A glutamate on a helix of the lectin ELEL-1 sits at the center of the site this nanobody is modelled to bind, with hydrogen bonds and leucine side chains gathered around it. The target's full name is L-rhamnose-binding lectin ELEL-1 isoform X1, from Aethina tumida.

Target sequence: MLYQIIVVFMLIHILAADDGKHSFIAQEMKICENQKNAILCPTNMIIKIVSAVYGKSGPDEICGSKANVQCFAAEALPIVFEICDGKNRCELEASNKIFGDPCEGIPKHLRVSYTCQFLWLDQRFKSDKENF

Starting nanobody: DVQLVESGGGLVHPGGSLRLSCAASGRTSRLKVMGWFRQAPGKDREFVAAILLLTGRTYYADSVQGRFTISRDNDKNSVYLQMNSLKPEDTAVYYCAASDSLLAFLDGTTDPYWGRGTQVTVSS

This is the structural model for those sequences.
Amino acid sequence: MLYQIIVVFMLIHILAADDGKHSFIAQEMKICENQKNAILCPTNMIIKIVSAVYGKSGPDEICGSKANVQCFAAEALPIVFEICDGKNRCELEASNKIFGDPCEGIPKHLRVSYTCQFLWLDQRFKSDKENF
Amino acid sequence: DVQLVESGGGLVHPGGSLRLSCAASGRTSRLKVMGWFRQAPGKDREFVAAILLLTGRTYYADSVQGRFTISRDNDKNSVYLQMNSLKPEDTAVYYCAASDSLLAFLDGTTDPYWGRGTQVTVSS
Repeated sequence: MLYQIIVVFMLIHILAADDGKHSFIAQEMKICENQKNAILCPTNMIIKIVSAVYGKSGPDEICGSKANVQCFAAEALPIVFEICDGKNRCELEASNKIFGDPCEGIPKHLRVSYTCQFLWLDQRFKSDKENF
Repeated sequence: DVQLVESGGGLVHPGGSLRLSCAASGRTSRLKVMGWFRQAPGKDREFVAAILLLTGRTYYADSVQGRFTISRDNDKNSVYLQMNSLKPEDTAVYYCAASDSLLAFLDGTTDPYWGRGTQVTVSS
């Protein structure tokens, strides 16, 4: 009886440990222009980028910008993916230097959607080549 | 471990051109960025150019923008620096560098893999 109770509590504790470190639901990060931030996954997990958009969209005030425009850097997702793929931690800077300027004079931001996945799920899709 | 070997340095007159090459070998699969730094005598090593190996997106120091072009050939594990309109102030040892972090590469906050360097001298 006591052993079964301990095992059940341990299983419940493991299954209920959803504090964002083991998240399988996409998380979002917003970085205002010229600011830096970092994606950090729990130990033994790596970053999977779901989407990335650098620019400004719509009428809502975002990062101090009230501009009602639609502007997006075309290469934002490929760049963020390349920077962060295969990493546990990834630093990002929301800047025209990194992504190019999709709309001059408009305050912009980077919005990234990502998940953390266990390392063993991803290694089957990577090539350990001598090439880039 | 990653090994970086530069070639293509030399002596040229002002206005001339050189093409540097850097071949990478070893455990290159984790590399995300390669590029070039340079160090003139008595000065700190400074960033010149970088390229993201997958997308091919390039980054340049202001002092070389429009004159230098970085490129890569992933089949040969190599990057190249085409240097045009060379000036005496471009005289330096040029180092190939490689890293898994773009921001640290651009900011100089992480120690990348380094080549041995190749001398470029621009003189009359």

Every structure and change in binding described here comes from a computational model, and none is measured. Residues are numbered sequentially along each chain, without an antibody numbering scheme.

That glutamate is the target's E82. The nanobody's CDR2 loop hydrogen-bonds to it through the backbone of L53, L54 and T55. CDR3 lays leucines against the target's I83, I98 and the strand from E91 to E93, while CDR1 reaches the backbone of the target's D85. Each variant is made from the best design so far, and its edits carry forward only if it ranks higher.

## L52F and Y59F

What happens when CDR2 takes two phenylalanines, L52F and Y59F? Predicted binding is far weaker, and the model finds no reliable placement for the nanobody. In the starting design, L52 rests on the target's E82, while Y59 lies against K97 and I98 and hydrogen-bonds to the I98 backbone. Extra bulk at 52 or the missing hydroxyl at 59 could each be responsible.

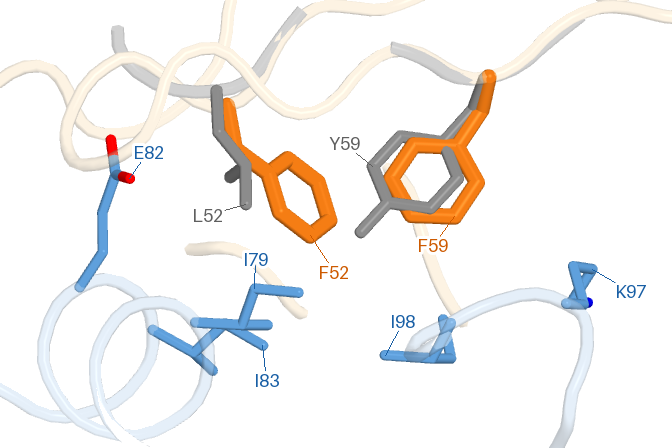
L52F and Y59F laid onto the earlier pose near I79, E82, K97 and I98, with old side chains gray, new ones orange and target residues blue. In every panel, a dashed line is a polar contact in that particular model; the discussion ignores those that don't recur across predictions.

## T109R

How does T109R in CDR3 fare? It ranks higher and becomes the best design so far. The threonine has no consistent contact with the target, whereas arginine forms a salt bridge with E91 on the target's strand. It also comes near the target's positively charged K36, but the new attraction seems to outweigh that repulsion.

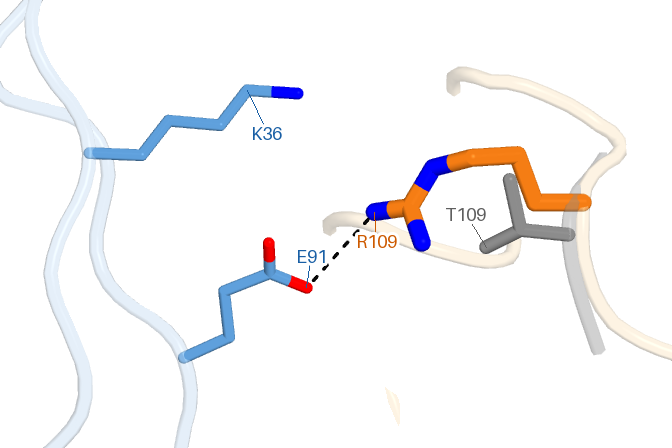
T109R beside the target's K36 and E91.

## L52Y

What does L52Y do on its own? The variant is far less likely to bind, by the model, and has no dependable pose. Leucine at this CDR2 position sits against the target's E82, right beside the loop's backbone hydrogen bonds. A large, flat ring may be hard to fit there without disturbing them.

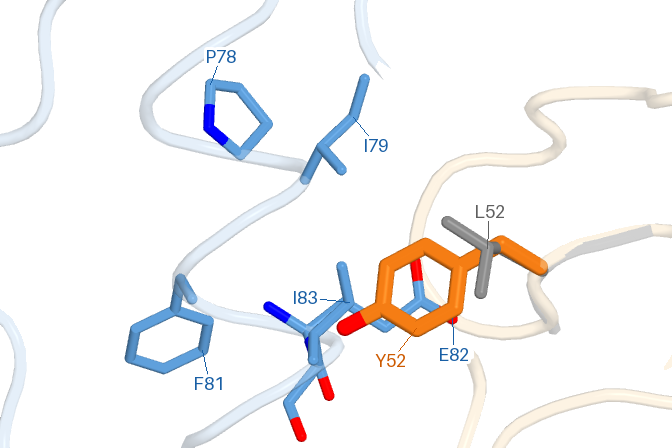
L52Y laid onto the earlier pose, near the target's P78, I79, F81, E82 and I83.

## Y59R

And Y59R, further along CDR2? Predicted affinity is much lower, with no convincing complex to inspect. Arginine can donate hydrogen bonds, but it probably cannot reproduce the way tyrosine holds a ring against the target's K97 and I98 while presenting a hydroxyl to the backbone.

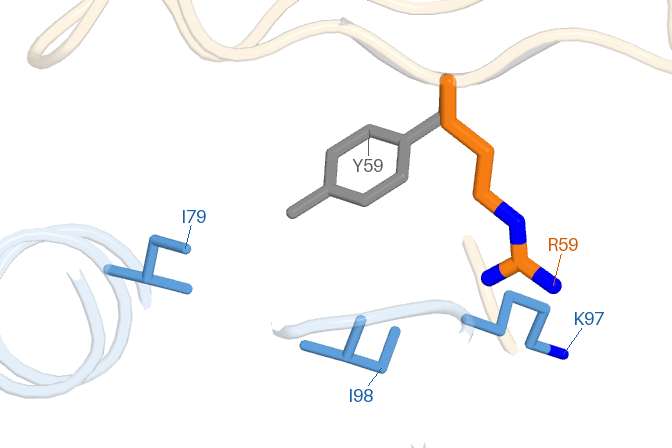
Y59R overlaid on the earlier pose, with the target's I79, K97 and I98.

## L102V and L103F

How does CDR3 respond to L102V with L103F? The variant ranks far lower, and its placement is uncertain. Before the edits, L102 touches the target's I83, and L103 nestles against E91, L92, E93 and I98. Valine may fall short of its partner, or phenylalanine may crowd the strand, but the pair cannot tell us which.

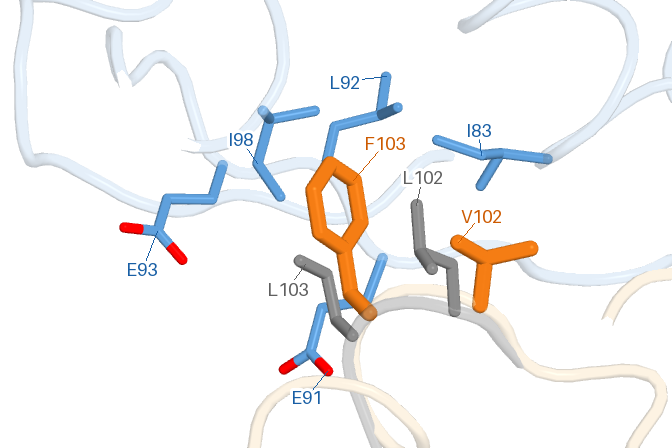
L102V and L103F with the target's I83, E91, L92, E93 and I98.

## L106F

What comes of L106F, also in CDR3? It is predicted to bind much more weakly. Leucine only grazes the target's I98, whereas phenylalanine presses on both K97 and I98, and the nanobody's L102 gains contact with I98 too.

Elsewhere, though, the nanobody's T28 and N77 lose hydrogen bonds to the backbone of the target's E130, and K32 loses its bond to D85. The ring may improve local packing at the price of shifting the whole nanobody.

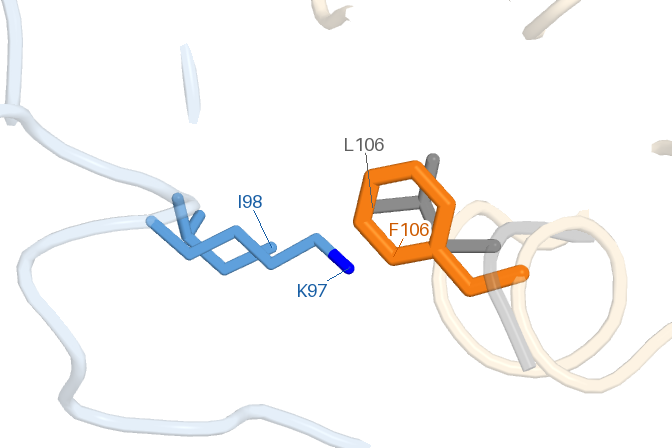
L106F next to the target's K97 and I98.

## R57W and R109F

What if two arginines turn aromatic, through R57W and R109F? Predicted binding is far weaker, and no trustworthy pose emerges. R57 in CDR2 normally leans on the target's I79, and R109 supplies the salt bridge to E91. Phenylalanine cannot make that bridge, which is one plausible cost, and the bulk of tryptophan may be another.

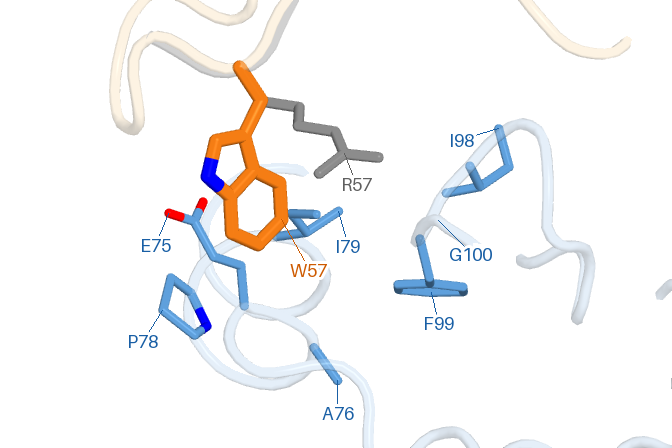
R57W placed on the earlier pose, near the target's E75, P78, I79 and I98.

## M34F and L103Y

Where do M34F and L103Y leave the design? It ranks much lower, without a well-defined complex. M34 in CDR1 ordinarily contacts the target's F132, and L103 lies along the target's strand. This is another aromatic at 103 in a poor variant, which hints at limited room, although a second edit accompanies it each time.

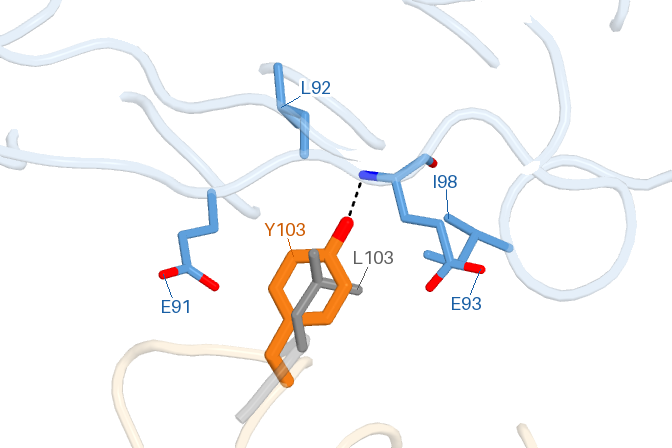
L103Y with the target's E91, L92, E93 and I98.

## G26R and L106Y

What is the effect of G26R in CDR1 together with L106Y? Predicted affinity is lower. Glycine brushes the target's E130, and the arginine finds no lasting partner. Tyrosine, like phenylalanine before it, settles against the target's K97 and I98.

CDR1 again loses contacts: T28 lets go of the target's E130 and F132, and K32 drops a hydrogen bond to the E82 backbone. The recurring trade suggests that a ring at 106 unsettles the other side of the interface.

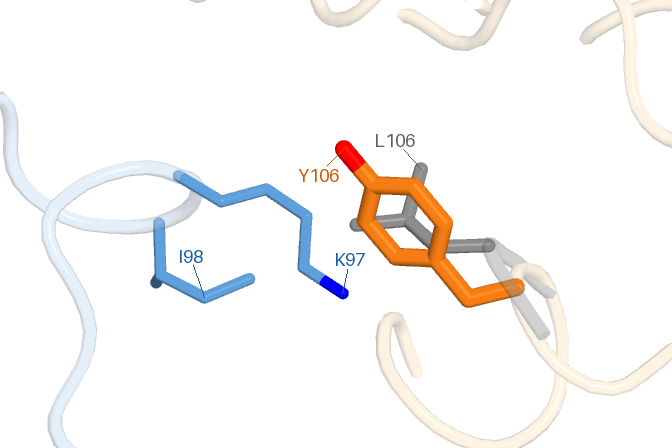
L106Y beside the target's K97 and I98.

## L52I and L54I

How do the isomer swaps L52I and L54I turn out? By the model, binding is far less likely, and the nanobody has no clear position. Both leucines lie against the target's E82. Isoleucine is the same size but branches closer to the backbone, so it may distort the stretch of CDR2 that hydrogen-bonds to the glutamate.

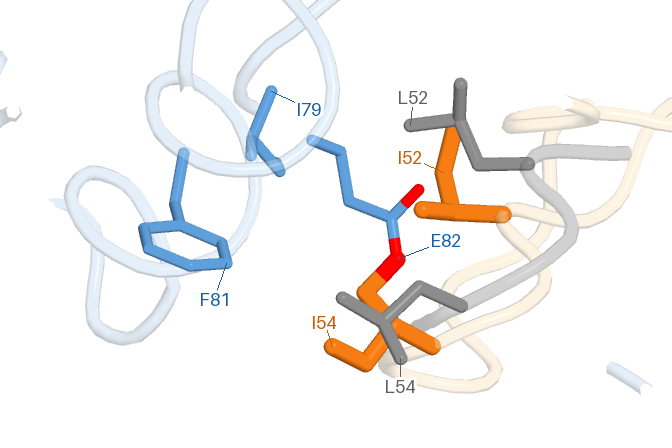
L52I and L54I around the target's I79, F81 and E82.

## L52N

What about a polar side chain, with L52N? This variant ranks far lower and cannot be placed reliably. Asparagine roughly resembles leucine in shape, but offers an amide where leucine lays hydrocarbon against the target's E82. Taken with L52Y, this suggests that both size and nonpolar character matter here.

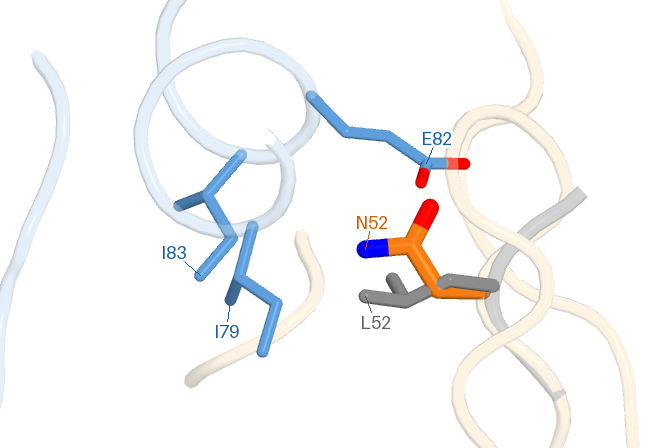
L52N laid onto the earlier pose, with the target's I79, E82 and I83.

## S29E and L102A

What follows from pairing S29E with L102A? Predicted binding is much weaker, and the pose is unresolved. S29 in CDR1 skims the target's K126, K129 and N131, so a glutamate might seem suited to the lysines. Alanine, however, removes most of the side chain that meets the target's I83. That loss is a reasonable suspect, though neither edit is tested alone.

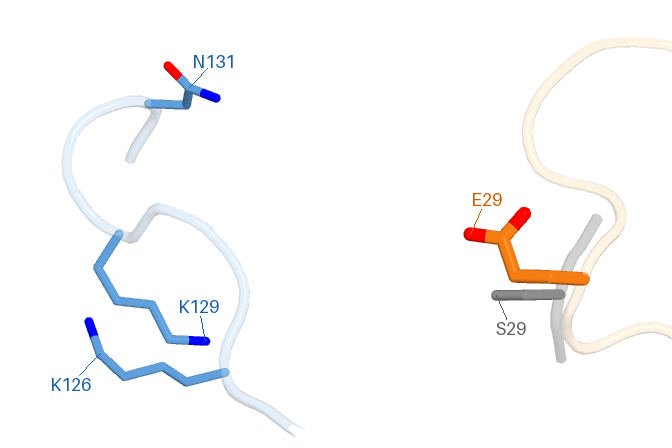
S29E near the target's K126, K129 and N131.

## S29F and K32R

How does CDR1 take S29F and K32R? The variant is predicted to bind more tightly, and both edits join T109R in the best design so far. Arginine keeps the lysine's hydrogen bonds to the backbone of the target's E82 and D85 and adds packing against K87, despite approaching the like-charged R124.

F29 makes no persistent contact here, and the nanobody's A24 and T28 lose contacts with the target's tail. The arginine's extra packing is the more visible explanation, but the edits are not separated.

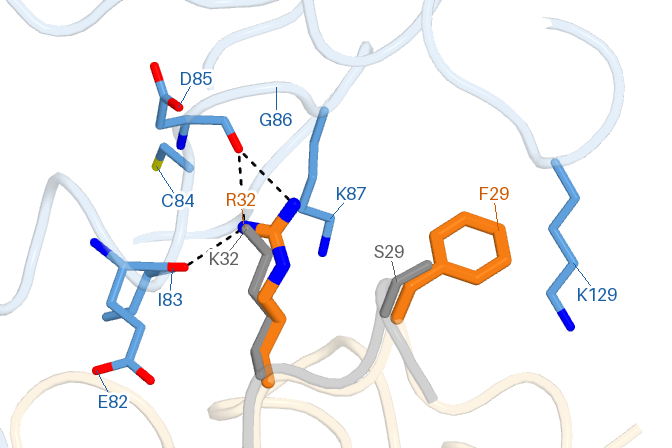
K32R and S29F with the target's E82, D85, K87 and K129.

## T55V and F105I

What do T55V in CDR2 and F105I in CDR3 bring? Predicted affinity is higher, and both are carried forward. Valine gives up the threonine's side-chain hydrogen bond to the target's E82, but keeps the backbone bond and the packing on P78 and E82. Position 105 has no regular target contact before or after.

Elsewhere, the nanobody's L31 and M34 gain contact with the target's F132, and L52 with I79, while L103 leaves I98. A better overall nonpolar fit may explain the gain, and either edit could contribute.

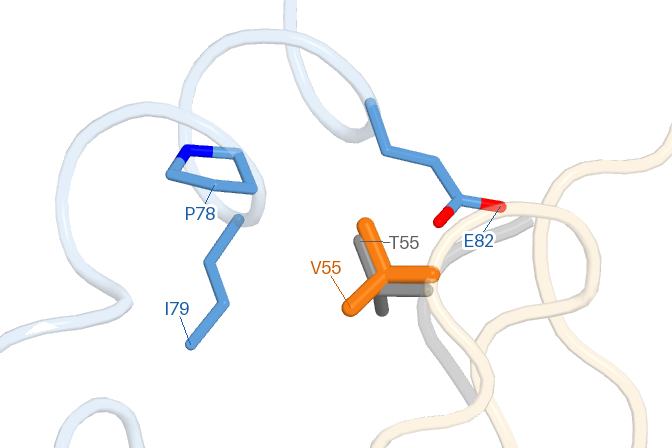
T55V against the target's P78, I79 and E82.

## R32H and V55K

How do R32H and V55K compare with that design? The variant ranks lower. Histidine still touches the target's K87 but loses the hydrogen bonds to the E82 and D85 backbone, probably for lack of reach. Lysine holds on to the target's E82 but no longer covers P78. The nanobody's S101 gains a hydrogen bond to E91, which apparently does not offset these losses and further lost packing on the target's I79, D128 and F132.

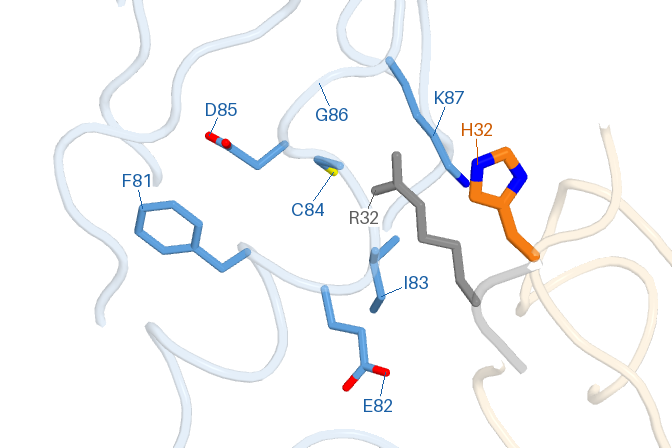
R32H beside the target's E82, D85 and K87.

## L102Q and R109Y

What results from L102Q and R109Y in CDR3? The nanobody is predicted to bind far more weakly, with no credible pose. Glutamine puts a polar group where leucine meets the target's hydrophobic I83 and I98, and tyrosine removes the charge that pairs with E91. Either could account for the drop.

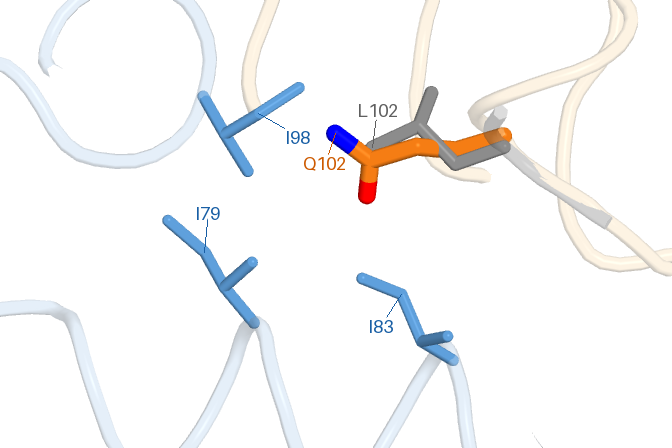
L102Q with the target's I79, I83 and I98.

## What this target wants

The best design overall carries S29F, K32R, T55V, F105I and T109R. It ranks far higher than the start, and the model is confident of its interface.

Final nanobody: DVQLVESGGGLVHPGGSLRLSCAASGRTFRLRVMGWFRQAPGKDREFVAAILLLVGRTYYADSVQGRFTISRDNDKNSVYLQMNSLKPEDTAVYYCAASDSLLAILDGRTDPYWGRGTQVTVSS

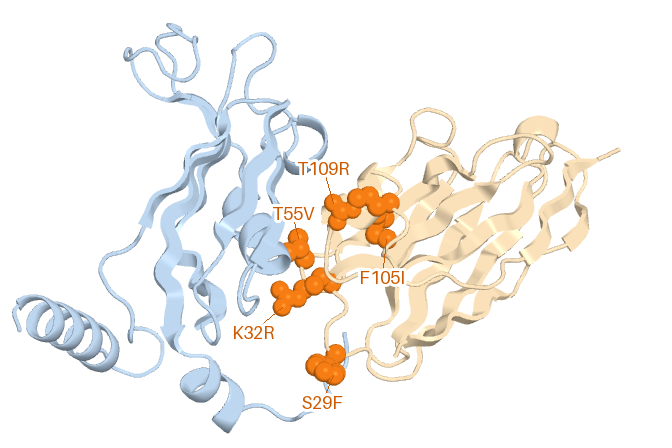
The whole final complex, with the target pale blue, the nanobody pale orange and side chains that differ from the start as orange spheres.

The predictions favor a CDR2 that holds the target's E82 with backbone hydrogen bonds from positions 53 to 55, with leucine at 52 and 54. Valine fits at 55, so a hydroxyl is not required there. Tyrosine is preferred at 59, where it both touches the target's I98 and bonds to its backbone. In CDR3, the higher-ranking designs keep leucines at 102 and 103, against the target's I83 and the neighboring strand, though these positions are only tested in paired edits.

Around that core, the model favors long, charged side chains. Arginine at 109, pairing with the target's E91, is the one gain traced to a single edit. In the final complex, the nanobody's R32 reaches the backbone at the end of the target's helix, and R57, D100 and D107 form salt bridges with the target's E75, K87 and K36, respectively. CDR1 and nearby framework residues gather around the target's F132.

The predictions argue against aromatic or polar replacements at 52, arginine at 59 and, less directly, reshaping the leucines at 54, 102 and 103 or shortening the side chain at 32. They also disfavor a ring at 106, where added local packing comes with lost hydrogen bonds across the interface.